# Editing a minibinder against a PucR family regulator

The target is a PucR family transcriptional regulator from the Bacillus cereus group, possibly a single domain of it.

Target sequence: FLTLTIDNLRSSPELMHTLRLFIYYNQSYKQTAQQLHRHINTVHYRLKNIEEYTGLDPKQFKDLNILYFSLLLLDNQTKKNDIND

Starting binder: SDEVKEFFKKQRPELVEFFVKYGIDVRPLDKEMDAFQVHKLRNLRDNREDFGISEEEFEENLEFYEEFREFFEELIELVEEEEEALEEEEEQ

Predicted starting complex, target first:
């Protein structure tokens, strides 16, 4: 059972989804906002909340690495739980 | 950097248990992280002005990348050693 830096985001699907899109679109606020069908200011606001919940700033390379690694771990943990169900 | 070392020091025991106990392959995750890191570093290098980072900041990110790669190499070794030890006990 892993303790993940993103555990505090699990209750916030919108923040989690925004983080995944931000990573996918190479930290592009514009493309992330377009995919969410939201104003770019919403993306800025959500990234601030992500930093508040995790202590990690998605704009910083080092922090983004830890966030992405945590997402990969979560995805692998979820796959195991789904199989065992 | 000290941030990377502290993060991995706290996570390493739980990660070995995670991969060994649940039979999750470490190597695909290592490859995925490496691809992600290389892609981001190339993007930062090629677009440094857009990201607003100095050459020194870029070099710090390269150092972080190298430390991250060392963490994965150590993690893979530890996981494989534990898996091998468990297999020997089962066969004995």
């Amino acid at each position: 059972f892993l303790t993940l830096t993103i555990d505090n985001l699990r209750s916030s699907p919108e923040l989690m989804h925004t983080l995944r899109l931000f990573i996918y679109y190479n930290q592009s606020y514009k493309q992330t906002a377009q995919q969410l069908h939201r104003h770019i200011n919403t993306v800025h606001y959500r990234l601030k909340n992500i930093e508040e919940y995790t202590g990690l700033d998605p704009k910083q390379f080092k922090d983004l690495n830890i966030l992405y690694f945590s997402l990969l771990l979560l995805d692998n943990q979820t796959k195991k739980n789904d199989i065992n169900d | 950097s000290d941030e990377v070392k502290e993060f991995f020091k706290k996570q390493r025991p739980e990660l070995v248990e995670f991969f060994v106990k649940y039979g999750i392959d470490v190597r695909p995750l290592d490859k995925e992280m490496d691809a992600f890191q290389v892609h981001k570093l190339r993007n930062l290098r090629d677009n440094r002005e857009d990201f607003g980072i100095s050459e020194e900041e870029f070099e710090e990110n390269l150092e972080f990348y190298e430390e991250f790669r060392e963490f994965f190499e150590e993690l893979i070794e530890l996981v494989e050693e534990e898996e091998e030890a468990l297999e020997e006990e089962e066969e004995q």

All structures and binding effects described here are computed predictions, not measurements.

## Trial 1: Lys40→Leu

Lys40→Leu, in the binder's second helix, is expected to help and becomes the running best. Lysine hydrogen-bonds to target Asn26 and Gln27 and lies against Phe61. Leucine gives up those bonds but touches all three residues, and binder Phe51 gains contact with target Gln27. An uncharged side chain may suit the neighborhood of the Phe61 ring better than a positive one.

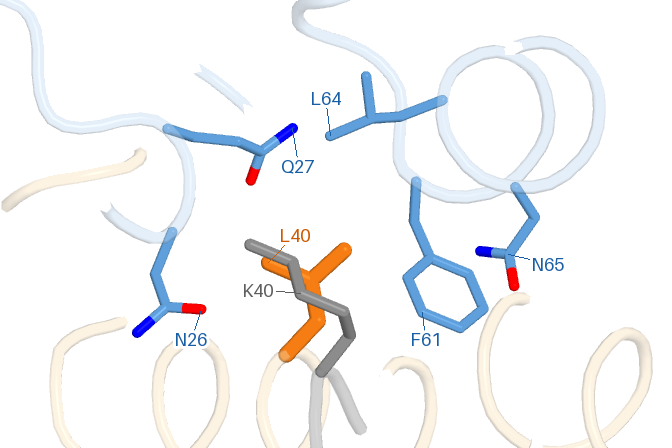
Lys40→Leu, with the old side chain gray, the new one orange, and target residues including Asn26, Gln27 and Phe61 blue. Each close-up shows one of several predicted models, with close polar atoms joined by dashes; the discussion ignores those that don't recur across predictions.

## Trial 2: Met33→Ala

With Met33→Ala, predicted binding is far weaker, so methionine stays. From the second helix it reaches target Asn65, Tyr68, Phe69 and Leu72. The alanine variant cannot be placed reliably on the target, plausibly because a methyl group leaves this largely hydrophobic patch unfilled.

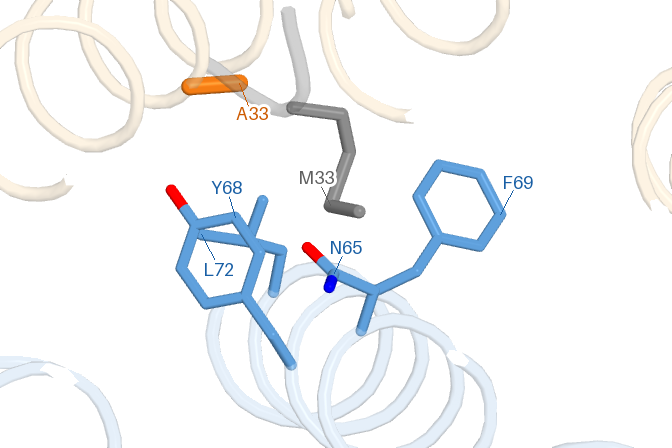
Met33→Ala with target Asn65, Tyr68, Phe69 and Leu72.

## Trial 3: Phe7→Trp/Glu32→Lys

Phe7→Trp/Glu32→Lys leaves predicted binding about the same and is not kept. In the first helix, tryptophan retains contact with target Ile66 and trades Phe1 for Leu2. In the second, lysine still touches target Leu72 but loses glutamate's hydrogen bond and contact with Tyr68. That bond seems dispensable, unless the edits offset each other.

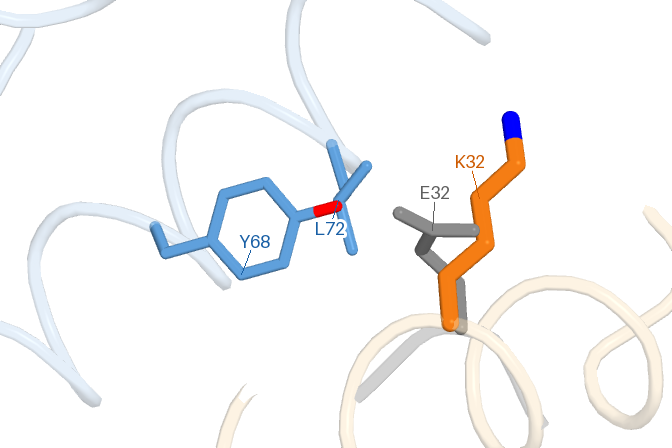
Glu32→Lys beside target Tyr68 and Leu72.

## Trial 4: Tyr22→Asn

Tyr22→Asn is expected to make little difference, and the running best stands. This first-helix tyrosine rests against target Gln77 and hydrogen-bonds to it, whereas asparagine only grazes Lys80. Other binder contacts with target Thr3 and Lys80 also disappear, suggesting that this region contributes little.

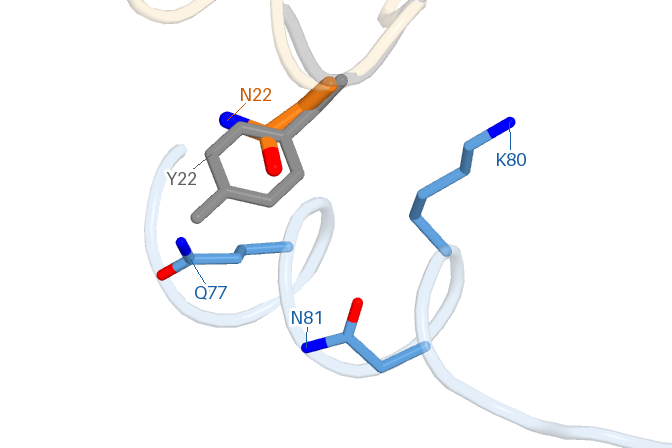
Tyr22→Asn near target Gln77, Lys80 and Asn81.

## Trial 5: Leu40→Tyr/Asn61→Leu

Predicted binding holds level with Leu40→Tyr/Asn61→Leu, and neither edit is adopted. Tyrosine keeps leucine's contacts and adds a hydrogen bond to target Gln27. Binder position 61, in the third helix, touches target Phe61 with either side chain. Contacts elsewhere come and go, and the new bond brings no evident net benefit.

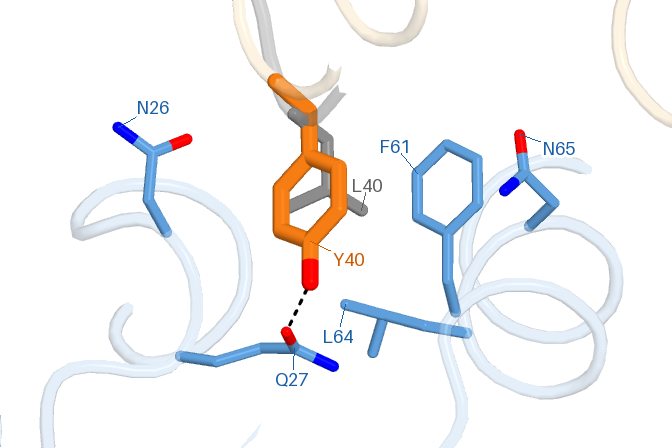
Leu40→Tyr among target residues including Asn26, Gln27 and Phe61.

## Trial 6: Tyr22→Lys

Tyr22→Lys has essentially no predicted effect and is set aside. The interactions with target Gln77 give way to a hydrogen bond from the binder's backbone to target Lys80. As with asparagine, the tyrosine ring appears unnecessary.

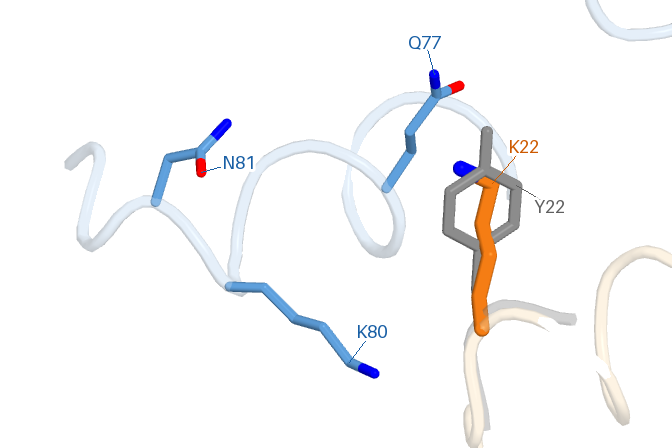
Tyr22→Lys near target Gln77, Lys80 and Asn81.

## Trial 7: Phe7→Leu

After Phe7→Leu, predicted binding is about unchanged, and phenylalanine is retained. Its ring lies against target Phe1 and Ile66, while leucine only brushes Leu2 and Ile66. Binder Leu15 also loses target Leu2. Close packing at position 7 seems to matter little.

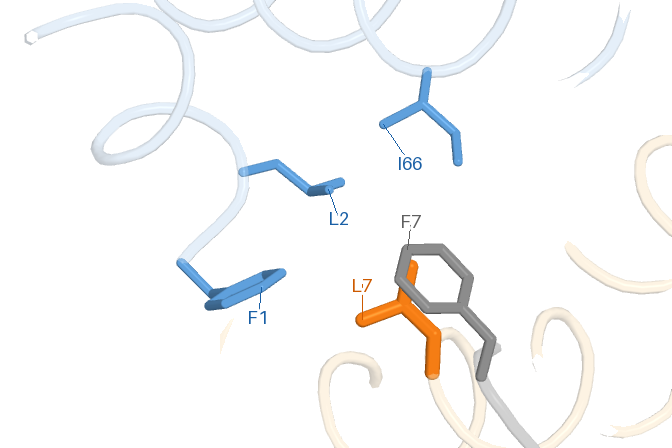
Phe7→Leu with target Phe1, Leu2 and Ile66.

## Trial 8: Glu32→Asp/Phe36→Leu

Glu32→Asp/Phe36→Leu is expected to hurt greatly and is dropped. In the running best, Glu32 meets target Tyr68 and Leu72, while Phe36, a helical turn away, sits among target Ile23, Leu64, Asn65 and Tyr68. With both side chains shortened, no dependable bound arrangement emerges. Losing the broad aromatic ring is a plausible cause, but neither edit is tested alone.

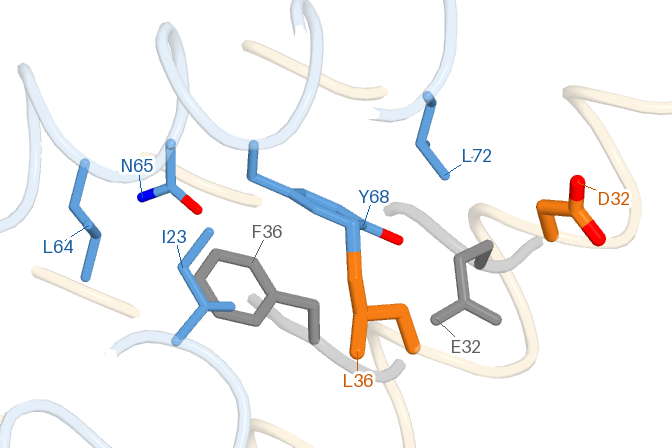
Glu32→Asp/Phe36→Leu with target Ile23, Leu64, Asn65, Tyr68 and Leu72.

## Trial 9: Gly23→Glu

Gly23→Glu is predicted to be neutral and is not carried forward. This loop residue hydrogen-bonds to target Lys80 through its backbone both before and after, which may explain why adding a side chain matters so little.

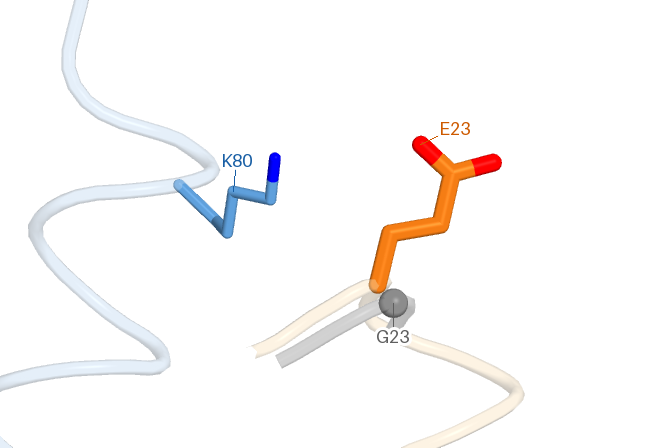
Gly23→Glu beside target Lys80.

## Trial 10: Asn43→Leu/Phe51→Tyr

Predicted binding is stronger with Asn43→Leu/Phe51→Tyr, and both edits join the running best. At position 43 in the second helix, a hydrogen bond to the backbone of target Asn26 gives way to leucine packing against that residue. In the following loop, phenylalanine's contact with target Gln27 is replaced by a hydrogen bond from tyrosine to the Asn26 backbone. The pair may add packing while preserving a polar partner for that backbone, though neither edit can be credited separately.

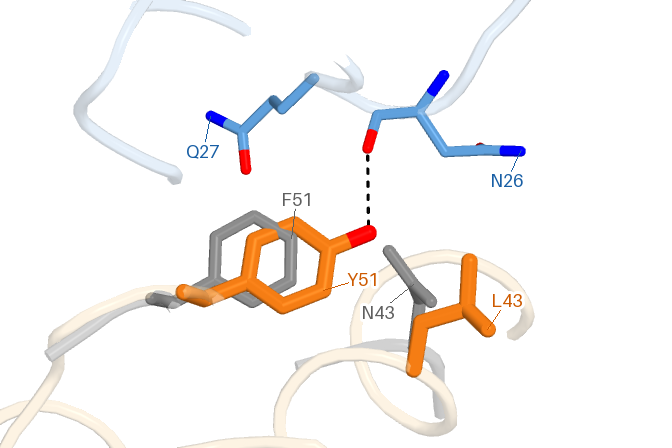
Asn43→Leu/Phe51→Tyr around target Asn26 and Gln27.

## Trial 11: Phe64→Leu/Phe68→Met

Phe64→Leu/Phe68→Met makes predicted binding far weaker and is discarded. From the third helix, Phe64 covers target Phe61, Lys62 and Asn65, and binder Phe68 meets target Phe69. The variant has no trustworthy docked structure. Both replacements are hydrophobic, so ring size or shape probably matters at one or both sites.

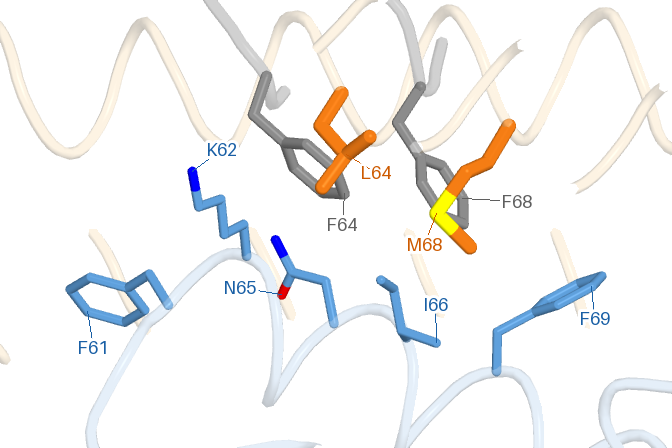
Phe64→Leu/Phe68→Met with target Phe61, Lys62, Asn65, Ile66 and Phe69.

## Trial 12: Phe36→Tyr/Leu40→Tyr

Phe36→Tyr/Leu40→Tyr is expected to hurt, so the running best is unchanged. Binder Tyr36 hydrogen-bonds to the backbone of target Ile23 but loses phenylalanine's contact with Leu64. Binder Tyr40 adds bonds to target Gln27 and the Asn26 backbone, while binder His39 loses its bond to Asn26. Since Tyr40 is tolerated in trial 5, the cost of burying a hydroxyl at position 36 is a suspect, although the accompanying edits differ.

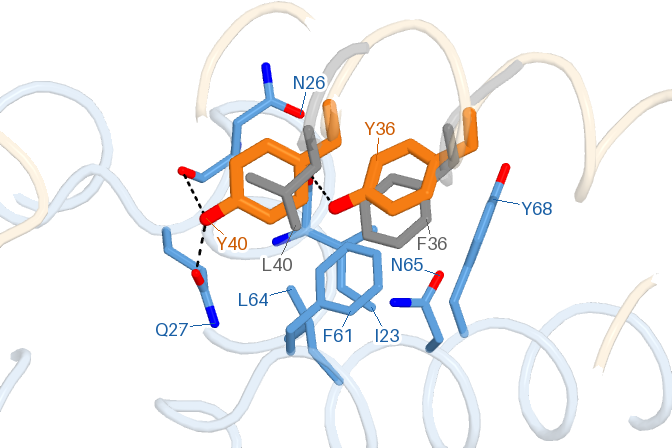
Phe36→Tyr/Leu40→Tyr among target residues including Ile23, Asn26, Gln27 and Leu64.

## Trial 13: Met33→Gln/Asn61→Asp

With Met33→Gln/Asn61→Asp, predicted binding is much weaker, and neither edit stays. The variant's placement is uncertain, so only the old contacts offer clues. Glutamine would bring a polar amide to target Tyr68, Phe69 and Leu72, and aspartate a charge to target Phe61. Either could be costly against these nonpolar surfaces.

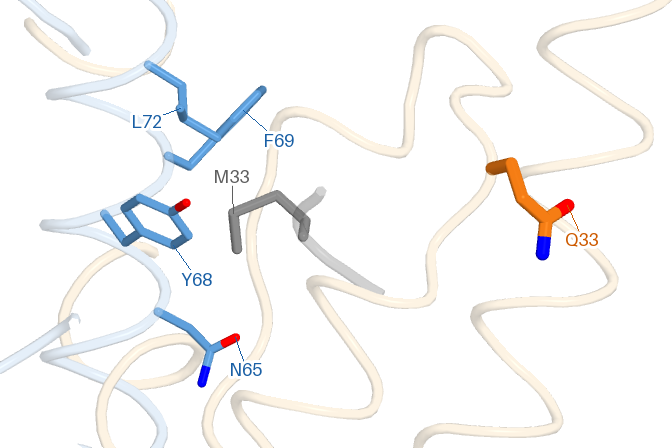
Met33→Gln, laid onto the earlier design's pose, with target Asn65, Tyr68, Phe69 and Leu72.

## Trial 14: Phe19→Tyr

Phe19→Tyr, in the first helix, is expected to hurt severely and is rejected. Phenylalanine rests on target Leu73, whereas tyrosine makes no lasting target contact, and binder Phe18 and Tyr22 both lose target Gln77. The hydroxyl may fit poorly in a tight nonpolar space and disturb its neighbors.

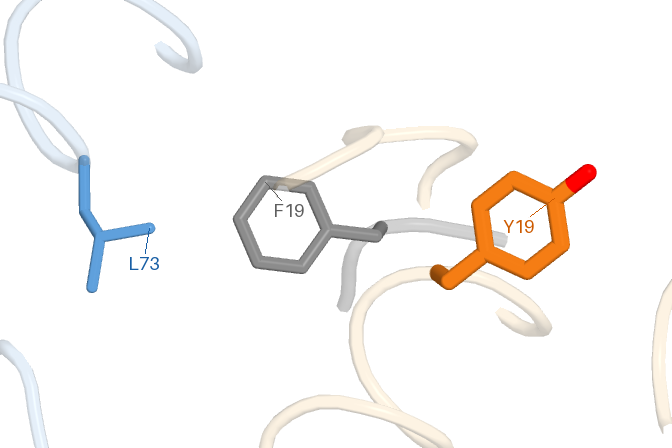
Phe19→Tyr beside target Leu73.

## Trial 15: Leu44→Tyr/Leu62→Ile

Leu44→Tyr/Leu62→Ile gives stronger predicted binding and becomes the running best. In the second helix, tyrosine preserves leucine's contact with target Phe61 and adds a hydrogen bond to Gln27. Position 62, in the third helix, has no consistent target contact with either residue. Farther away, binder Glu14, Leu15 and Gly23 gain interactions with target Phe1, Leu2 and Lys80, respectively. Tyr44 offers the most direct explanation, but an indirect effect of Ile62 remains possible.

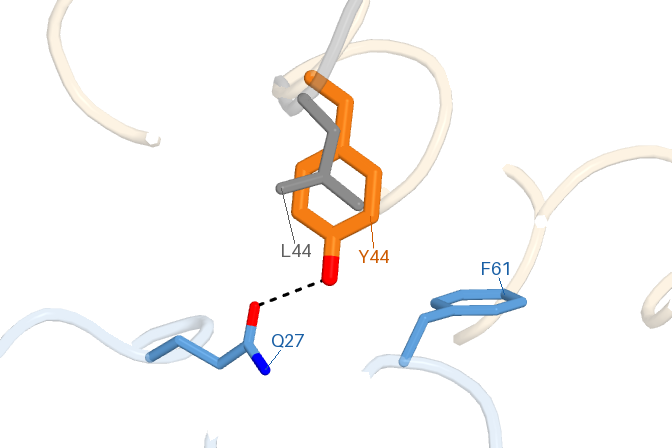
Leu44→Tyr with target Gln27 and Phe61.

## Trial 16: Phe64→Glu

Predicted binding is far weaker after Phe64→Glu, so phenylalanine remains. Without the ring that meets target Phe61, Lys62 and Asn65, no reliable complex is obtained. Glutamate could in principle pair with Lys62, but nonpolar packing appears more valuable here, consistent with trial 11.

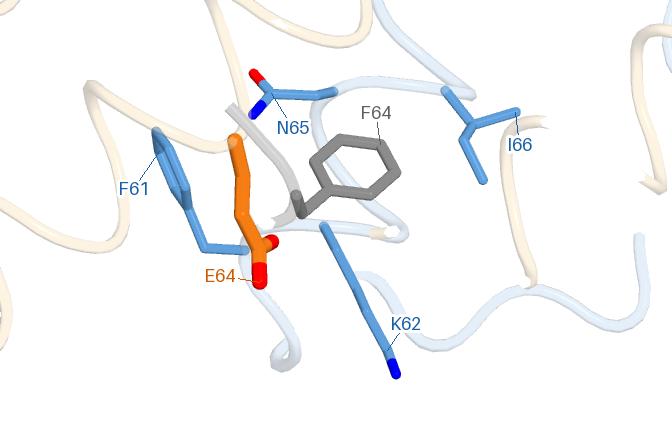
Phe64→Glu with target Phe61, Lys62, Asn65 and Ile66.

## Trial 17: Glu32→Asp/Leu40→Arg

Glu32→Asp/Leu40→Arg is expected to hurt and is not kept. Aspartate preserves glutamate's interactions with target Tyr68 and Leu72. Arginine adds a hydrogen bond to target Asn26 and contact with Gln27, but returns a positive charge to the vicinity of Phe61. A penalty for that charge would agree with trial 1, though aspartate may also contribute.

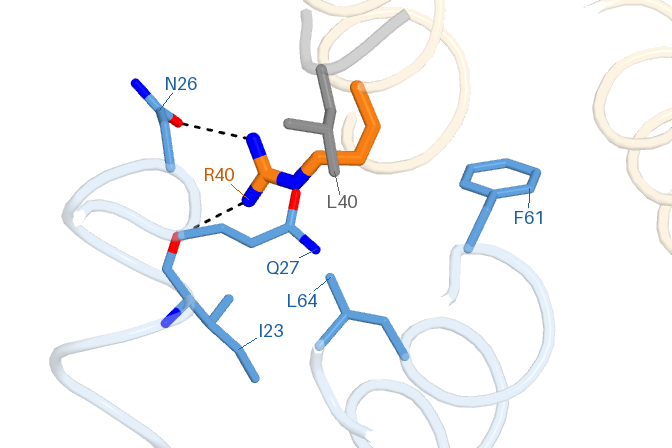
Leu40→Arg among target residues including Asn26, Gln27 and Phe61.

## Lys40→Leu/Asn43→Leu/Leu44→Tyr/Phe51→Tyr/Leu62→Ile

The overall best design combines the edits of trials 1, 10 and 15. Its predicted binding is far stronger than the starting binder's, and its interface is modelled with confidence.

Final binder: SDEVKEFFKKQRPELVEFFVKYGIDVRPLDKEMDAFQVHLLRLYRDNREDYGISEEEFEENIEFYEEFREFFEELIELVEEEEEALEEEEEQ

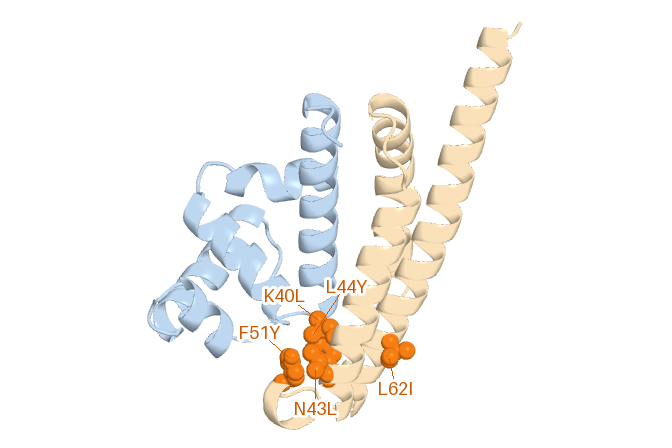
The final complex, with the target pale blue, the binder pale orange and side chains that differ from the start as orange spheres.

## What this target wants from a binder

The predictions favor a close hydrophobic fit along the target helix bearing Phe61, Tyr68, Phe69, Leu72 and Leu73. Single edits point to binder Phe19, Met33 and Phe64 as anchors, and paired edits suggest keeping Phe36 and Phe68 too. Smaller or more polar replacements at these sites are best avoided, since even an added hydroxyl can be expected to hurt.

Near target Asn26, Gln27 and Phe61, the predictions favor leucine at binder position 40, rather than a positive charge. With less certainty about their individual roles, they also favor leucine at 43 and hydrogen-bonding tyrosines at 44 and 51. Binder positions 7, 22 and 23 tolerate the changes tried. Extra hydrogen bonds do not reliably strengthen predicted binding, and seem worth adding only where the nonpolar anchors stay intact.